Side-chain requirements of a minibinder against a bacterial BD-FAE-like protein

The target is a bacterial BD-FAE-like domain-containing protein, possibly represented here by a single domain. Its site consists mostly of loops, where prolines and other nonpolar side chains lie among charged ones.

Target sequence: MNSPESAPLWPSEQQPGGVNQAGLPRLTPYLIDPPQAAGKPRAAVVVCPGGGYRARAAHEGEPVARWLNTLGLHAFVLDYRVATERPDDAPALHPLPLQDAQRALRTVRHGARDGRWTVDPARVGILGFSAGGHLAATLATHFDAGDPTSTDPVERESCRPDAAILCYAVISFLQYPHLGSARNLLGENPALDQRRALSNELCVTAETPPTFLWHTAEDPGVPVENSLLFAGALARHSVPFALHVFPKGRHGLGLAPADPTVHQWTDLCARWLADTSFVEAT

Starting design, a helical minibinder of 87 residues: MSDDPFEDFGDNLTLEDVEKAFKAFAENVKDLEKKMGKKRVRFFLENTIKYMLEGFIGEKEEFKELVLELSSEEQRKAVEEILEKLI

Folding the sequences together gives this model.
Amino acid sequence: MNSPESAPLWPSEQQPGGVNQAGLPRLTPYLIDPPQAAGKPRAAVVVCPGGGYRARAAHEGEPVARWLNTLGLHAFVLDYRVATERPDDAPALHPLPLQDAQRALRTVRHGARDGRWTVDPARVGILGFSAGGHLAATLATHFDAGDPTSTDPVERESCRPDAAILCYAVISFLQYPHLGSARNLLGENPALDQRRALSNELCVTAETPPTFLWHTAEDPGVPVENSLLFAGALARHSVPFALHVFPKGRHGLGLAPADPTVHQWTDLCARWLADTSFVEAT
Amino acid sequence: MSDDPFEDFGDNLTLEDVEKAFKAFAENVKDLEKKMGKKRVRFFLENTIKYMLEGFIGEKEEFKELVLELSSEEQRKAVEEILEKLI
Repeated sequence: MNSPESAPLWPSEQQPGGVNQAGLPRLTPYLIDPPQAAGKPRAAVVVCPGGGYRARAAHEGEPVARWLNTLGLHAFVLDYRVATERPDDAPALHPLPLQDAQRALRTVRHGARDGRWTVDPARVGILGFSAGGHLAATLATHFDAGDPTSTDPVERESCRPDAAILCYAVISFLQYPHLGSARNLLGENPALDQRRALSNELCVTAETPPTFLWHTAEDPGVPVENSLLFAGALARHSVPFALHVFPKGRHGLGLAPADPTVHQWTDLCARWLADTSFVEAT
Repeated sequence: MSDDPFEDFGDNLTLEDVEKAFKAFAENVKDLEKKMGKKRVRFFLENTIKYMLEGFIGEKEEFKELVLELSSEEQRKAVEEILEKLI
């Protein structure tokens, strides 16, 4: 019985937020092949579970990674830091989860170049649910090419995701906000400029990666307008995207295995990844 | 259990689960009304009650009594109308 083994995301001496917060963020690889994978590199996706920036929902982690494996993708589940893991002397949790997501992307790319896993470093995506979708969208709009002068070779890698998959995602802390996520990430009374900086519909550029979004119109937790706002911004910047809105369904369905209408999102996403050449067709 | 009631509206909800979730929703509703208007928030309230009830494993009368008890004076008529529609 082979279980995936998580590893600390940061060397303890380099973890943003301090060493005394001991290596809480972790990355867990779910590789589709042992070393004999015919030697052909495959795309990978970093998965950000939801949980309001307070928890990491289990049904939005490993099951999603296993589903991605069925598509021929390597997957990595990110245990990014959440509000209960904020350092006592920090005024807010932000920017720690973003730094963890950026580090995860760099780590996957570095391991690809270093031969640690048979990943194509040109095809590393980000996927997120709910608040993890906010994190994924934030990374898709807040990235860099890496620091070529860093003594840490991981930090030399780009953290730009090559594709984004946003599932009933929190997007805006200005319009139709999920107030729990905003409070957990930014504190009780965040300043307007902080809320603007993390309202990702305002941060889309032409460099934002191709994006797949889905939501339900009835979502009582995260208003569907979040996905509509982000899709509208993608359209205005000519970023390729797909958006699917299902009429019914509660927040937090994940893969939605018991809902035959909503579960179709998994097939729609698989087709989109193939059509955009994120997953090799042949 | 998550402190965010919107993350895990699943099946097999107990009365305690409903209490936690509806309290958290009710605490946010006034701020949401300021941002998106009363009609949009009424839609959220209706769907919240609907999905909690669909997952609830106890007696429907206990669910009804709890949700009414937790609703504010201003919301109580709307909650009664929603419950009458669903139960």

Binding has not been measured, and all structures and outcomes described here are computational predictions. In the starting complex, the binder's first and third helices meet the target around Glu218, Pro220 and Arg250, while its second helix lies against target Pro177, Leu179 and Arg183. Each design is made from the running best, initially the starting design, and compared with it.

1. The first design combines p.Met36Gln and p.Tyr51Glu. Binder Met36, in a loop, rests on target Tyr176. Tyr51, in helix 3, lies against target Pro220, Gly249 and Arg250 and hydrogen-bonds to Glu218 and the Gly249 backbone. Predicted engagement of the target by this variant wanes. No reliable binding pose emerges. Glutamate may forfeit the ring's packing and repel Glu218, but the effects of the two mutations cannot be separated.

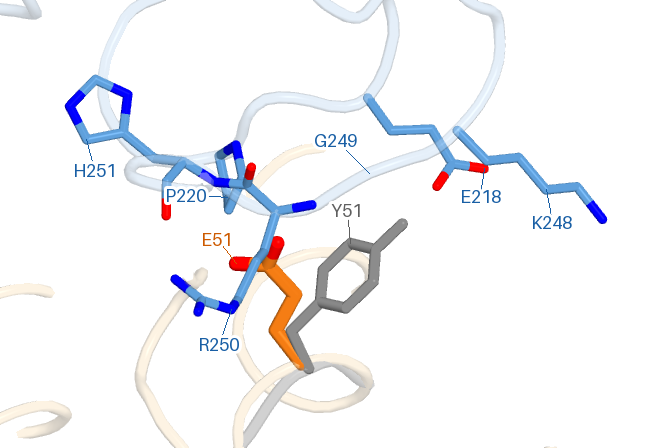
Mutation p.Tyr51Glu overlaid on the earlier pose, with the old side chain gray, the new one orange and target residues, including Glu218, Pro220 and Arg250, blue. Here and below, any dashes link polar atoms that lie close in one sampled model; the text counts only contacts that most of the models share.

2. Mutation p.Phe9Gln replaces a helix 1 residue that touches target Pro220 and makes a backbone hydrogen bond with Arg250. If the binder is given this mutation, it will likely bind the target worse. The variant cannot be placed with confidence, but a flexible, polar amide is plausibly a poor substitute for a hydrophobic ring beside proline.

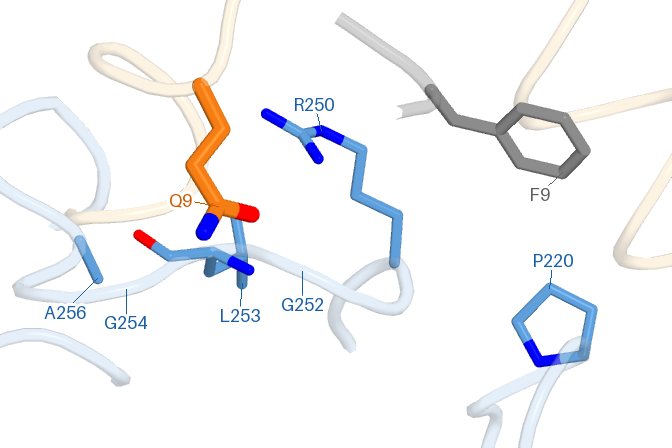
Mutation p.Phe9Gln overlaid on the earlier pose, near target Pro220 and Arg250.

3. Mutations p.Arg40Gly and p.Phe43Tyr both fall in helix 3, where Arg40 forms a salt bridge with target Glu225 and Phe43 leans on target Glu218. I would call the pair a predicted loser for binding the target. The new contacts are uncertain. Glycine cannot keep the salt bridge and may loosen the helix, although the tyrosine hydroxyl could also contribute.

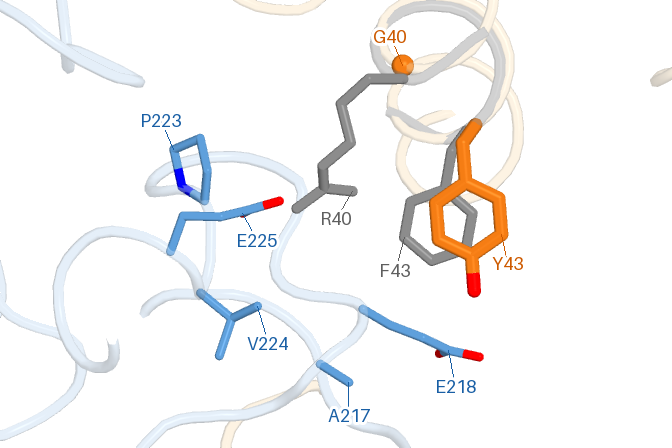
Mutations p.Arg40Gly and p.Phe43Tyr overlaid on the earlier pose, near target Glu218 and Glu225.

4. This design carries p.Asp8Gln and p.Lys50Gln. Asp8, in helix 1, grazes target His59, and Lys50, in helix 3, pairs with the charge of target Glu218. The variant is expected to lose affinity for the target. Its pose is unresolved. Removal of the lysine's salt bridge is the more obvious explanation, though neither mutation is tested alone.

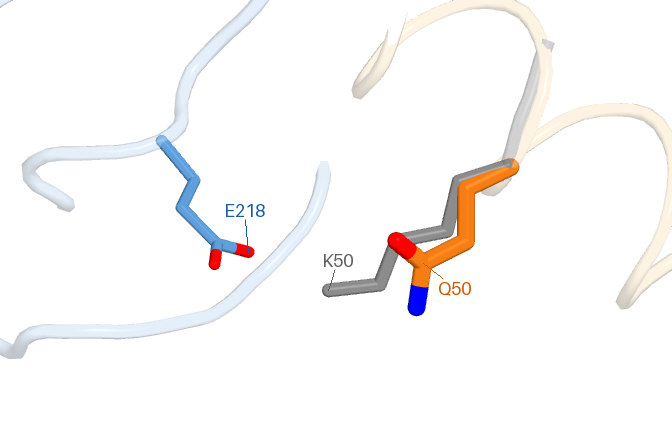
Mutation p.Lys50Gln overlaid on the earlier pose, beside target Glu218.

5. Mutations p.Phe6Gln and p.Phe9Asp alter helix 1. Phe6 has no consistent target contact, whereas Phe9 meets target Pro220 and Arg250. With these mutations, the computed affinity of the binder for the target falls. No dependable pose results. As in design 2, a polar residue at position 9 may sacrifice hydrophobic packing, while the part played by Gln6 is unknown.

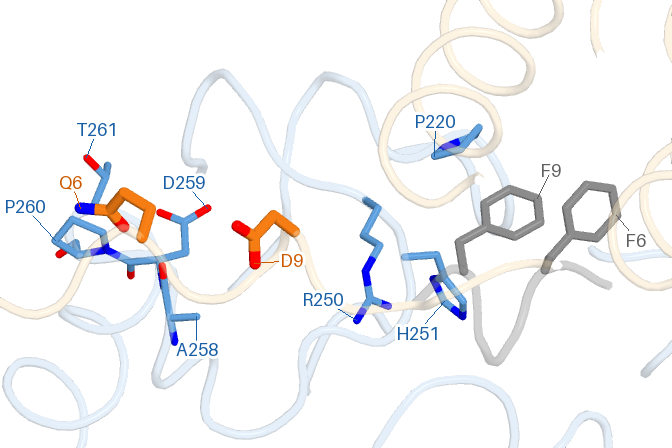
Mutations p.Phe6Gln and p.Phe9Asp overlaid on the earlier pose, with target Pro220, Arg250 and His251.

6. Mutation p.Phe9Trp enlarges the binder ring that sits against target Pro220. Modelled engagement of the target persists essentially unchanged, and the running best is retained. The tryptophan's contacts cannot be assigned reliably, but the result suggests that another large, mostly nonpolar ring can stand in for phenylalanine.

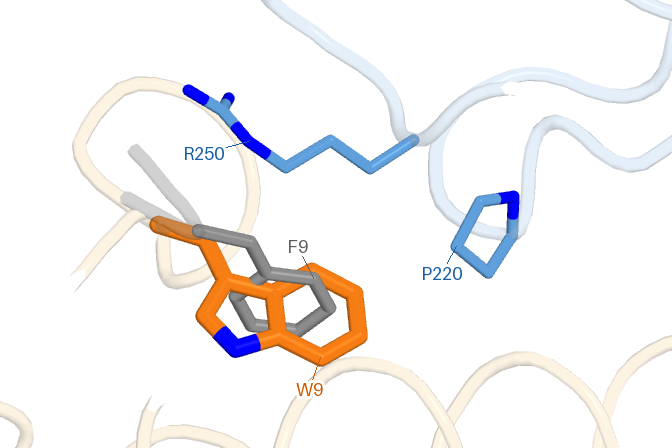
Mutation p.Phe9Trp with target Pro220 and Arg250.

7. Mutation p.Gly10Tyr adds a side chain in helix 1, where glycine only brushes target Arg250. Given this mutation, the binder is predicted to bind the target worse. Its placement is uncertain, so the idea that tyrosine crowds this edge of the interface remains a conjecture.

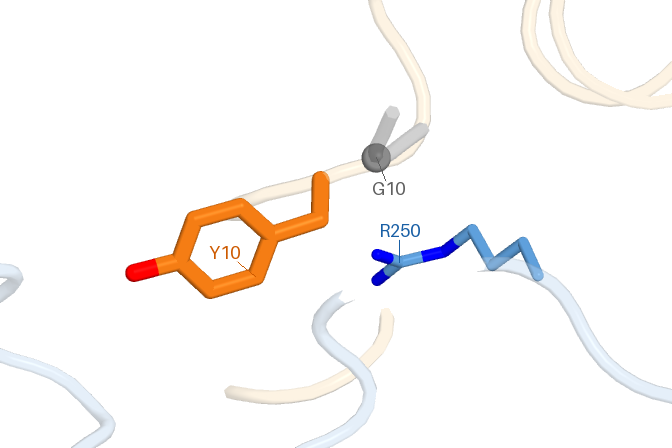
Mutation p.Gly10Tyr overlaid on the earlier pose, beside target Arg250.

8. Mutation p.Phe9Tyr adds a hydroxyl to the binder ring that contacts target Pro220. On the prediction, I would call it a loser for binding the target. There is no trustworthy pose to inspect. Since tryptophan is tolerated and tyrosine is not, aromaticity alone seems insufficient, and a polar tip on the ring may be unwelcome.

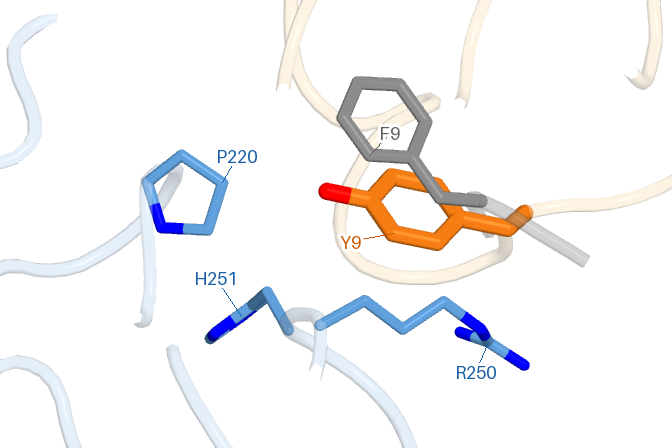
Mutation p.Phe9Tyr with target Pro220, Arg250 and His251.

9. Mutation p.Asn28Trp lies in helix 2, where asparagine rests against target Leu179 and hydrogen-bonds to Arg183. The variant is predicted to lose affinity for the target. Its contacts remain undetermined, but tryptophan probably gives up that hydrogen bond and may be too bulky for the space.

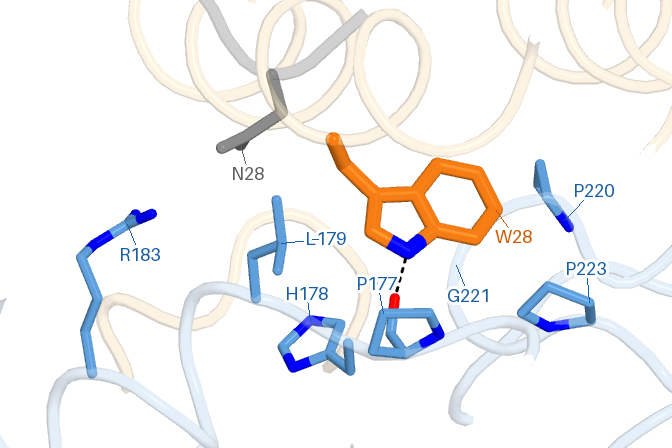
Mutation p.Asn28Trp with target Pro177, Leu179 and Arg183.

10. Mutation p.Tyr51His changes the binder tyrosine that spans target Glu218, Pro220, Gly249 and Arg250. With histidine here, the predicted affinity for the target falls. The variant finds no well-defined pose. The smaller ring presumably cannot reproduce tyrosine's reach and packing, and this single mutation supports a role for Tyr51 that design 1 could only suggest.

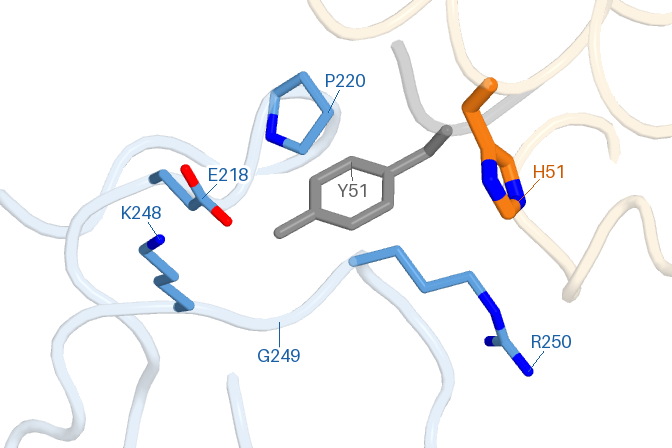
Mutation p.Tyr51His with target Glu218, Pro220, Gly249 and Arg250.

11. Mutation p.Phe44Ile replaces a helix 3 ring that lies against target Pro220 and Pro223. Predicted engagement of the target intensifies greatly, and this design becomes the running best. Ile44 keeps the contact with Pro220 but not with Pro223. Elsewhere, binder Phe6 now reaches target His178, and binder Asn47 reaches Pro220. A smaller side chain that is still hydrophobic may let the binder settle more closely onto the target loop.

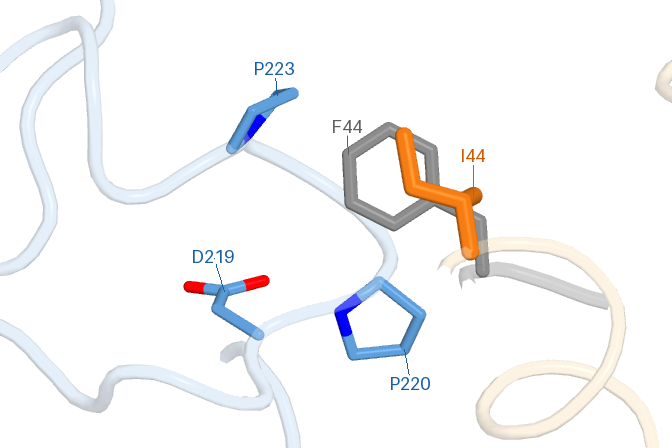
Mutation p.Phe44Ile with target Asp219, Pro220 and Pro223.

12. Mutation p.Glu80Lys, made with Ile44 in place, reverses a charge in helix 5 that has no regular contact with the target. If the binder is given this mutation, it is expected to bind the target worse. Lys80 likewise stays clear of the interface, so the contacts do not explain the result.

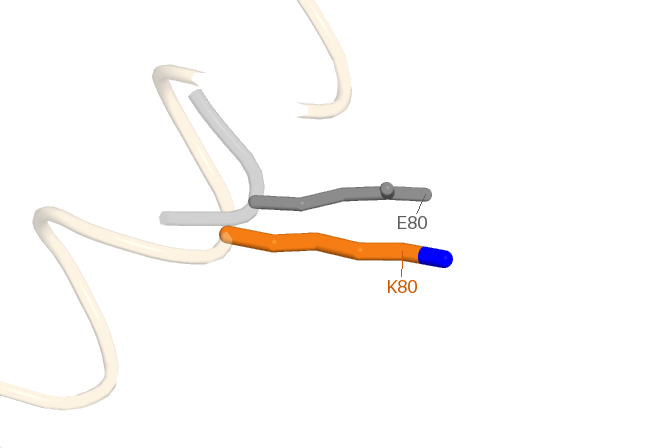
Mutation p.Glu80Lys, with no target residue near enough to draw.

13. This design combines p.Asp31Glu and p.Thr48Gly. Asp31, in helix 2, lies against target Leu179, and Thr48, in helix 3, just grazes target Pro220. I would call the pair a predicted winner for binding the target, and both mutations join the running best. Glu31 keeps the Leu179 contact and adds a salt bridge to target Arg183, while Gly48 still only skims Pro220. Binder Asp4 gains contact with target His178 and a hydrogen bond to the Gly180 backbone, and binder Glu7 hydrogen-bonds to His178 as Phe6 leaves it. Glutamate's longer reach may account for the gain, but so may the room freed at position 48.

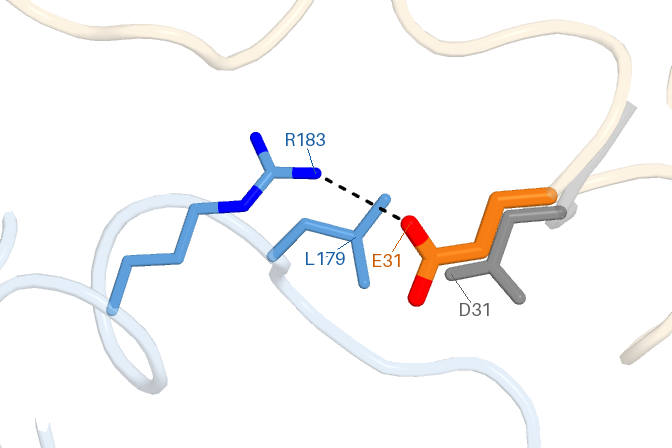
Mutation p.Asp31Glu with target Leu179 and Arg183.

14. Mutation p.Val41Ile slightly enlarges a helix 3 residue with no persistent target contact. The variant is predicted to gain affinity for the target and becomes the running best. Ile41 has no such contact either, but the pose shifts. Binder Phe25 meets target Pro220, binder Glu27 forms a salt bridge with Arg183, and binder Asn28 hydrogen-bonds to the Pro177 backbone. Binder Asp4 releases His178 and Gly180. The effect seems indirect, perhaps arising from altered packing between the binder's helices.

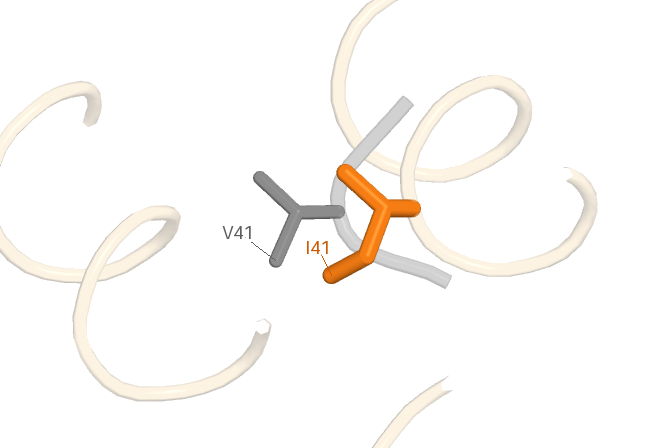
Mutation p.Val41Ile, with no target residue close enough to show.

15. Mutation p.Pro5Gln replaces a helix 1 proline that makes no lasting contact with the target. With this mutation, the computed affinity stays about where it was, and the running best is kept. Gln5 lightly touches target Arg54, His178 and Gly180, probably too marginally to matter.

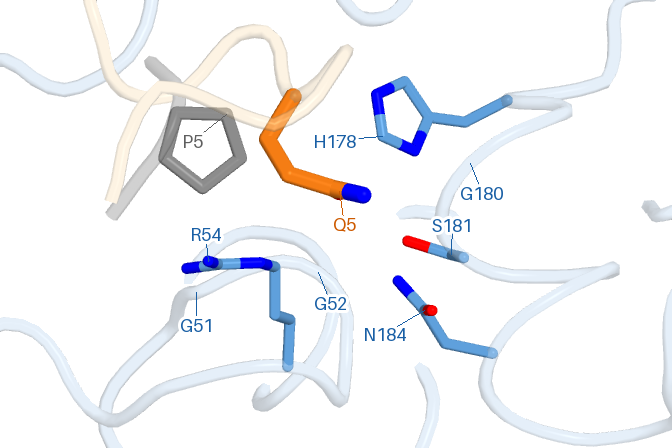
Mutation p.Pro5Gln with target Arg54, His178 and Gly180.

The best design overall carries p.Asp31Glu, p.Val41Ile, p.Phe44Ile and p.Thr48Gly. It is predicted to bind far better than the starting design, and its interface is modelled with confidence.

Final sequence: MSDDPFEDFGDNLTLEDVEKAFKAFAENVKELEKKMGKKRIRFILENGIKYMLEGFIGEKEEFKELVLELSSEEQRKAVEEILEKLI

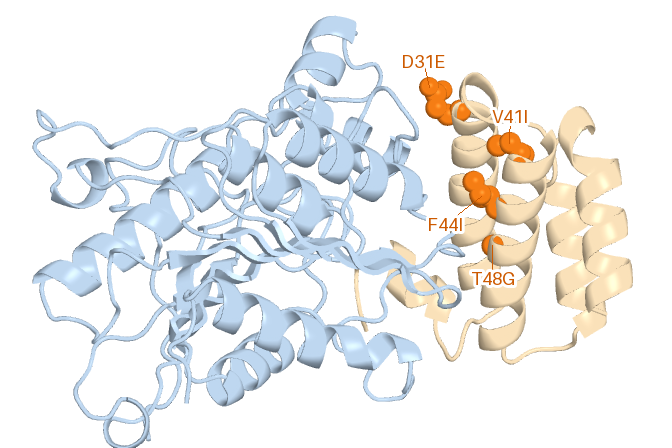
The final complex, with the target pale blue, the binder pale orange and the side chains that differ from the start as orange spheres.

The predictions favor a binder that surrounds target Pro220 with well-fitted nonpolar surface and complements the nearby charges. Helix 3 carries much of this interface, with isoleucine preferred over phenylalanine at position 44 and tyrosine at 51 supplying both packing and hydrogen bonds. Binder Phe43 and Asn47 rest on target Glu218, and the basic Lys50 and Arg40 pair with target Glu218 and Glu225, respectively, although they are tested only in double mutants. Isoleucine at 41 appears to help indirectly, and Glu31 and Gly48 are favored as a pair.

On the other side of the final interface, binder Glu27 and Glu31 pair with target Arg183 and Arg195, respectively. The compact Asn28 hydrogen-bonds to the target backbone, and binder Leu32, Lys35 and Met36 cover target Tyr176. Binder position 9 favors phenylalanine or tryptophan in the starting design, though it is not among the final contacts. The predictions argue against polar substitutes there, bulky rings at 10 and 28, a shorter side chain at 51, loss of the basic residues facing the target's glutamates, and lysine at 80.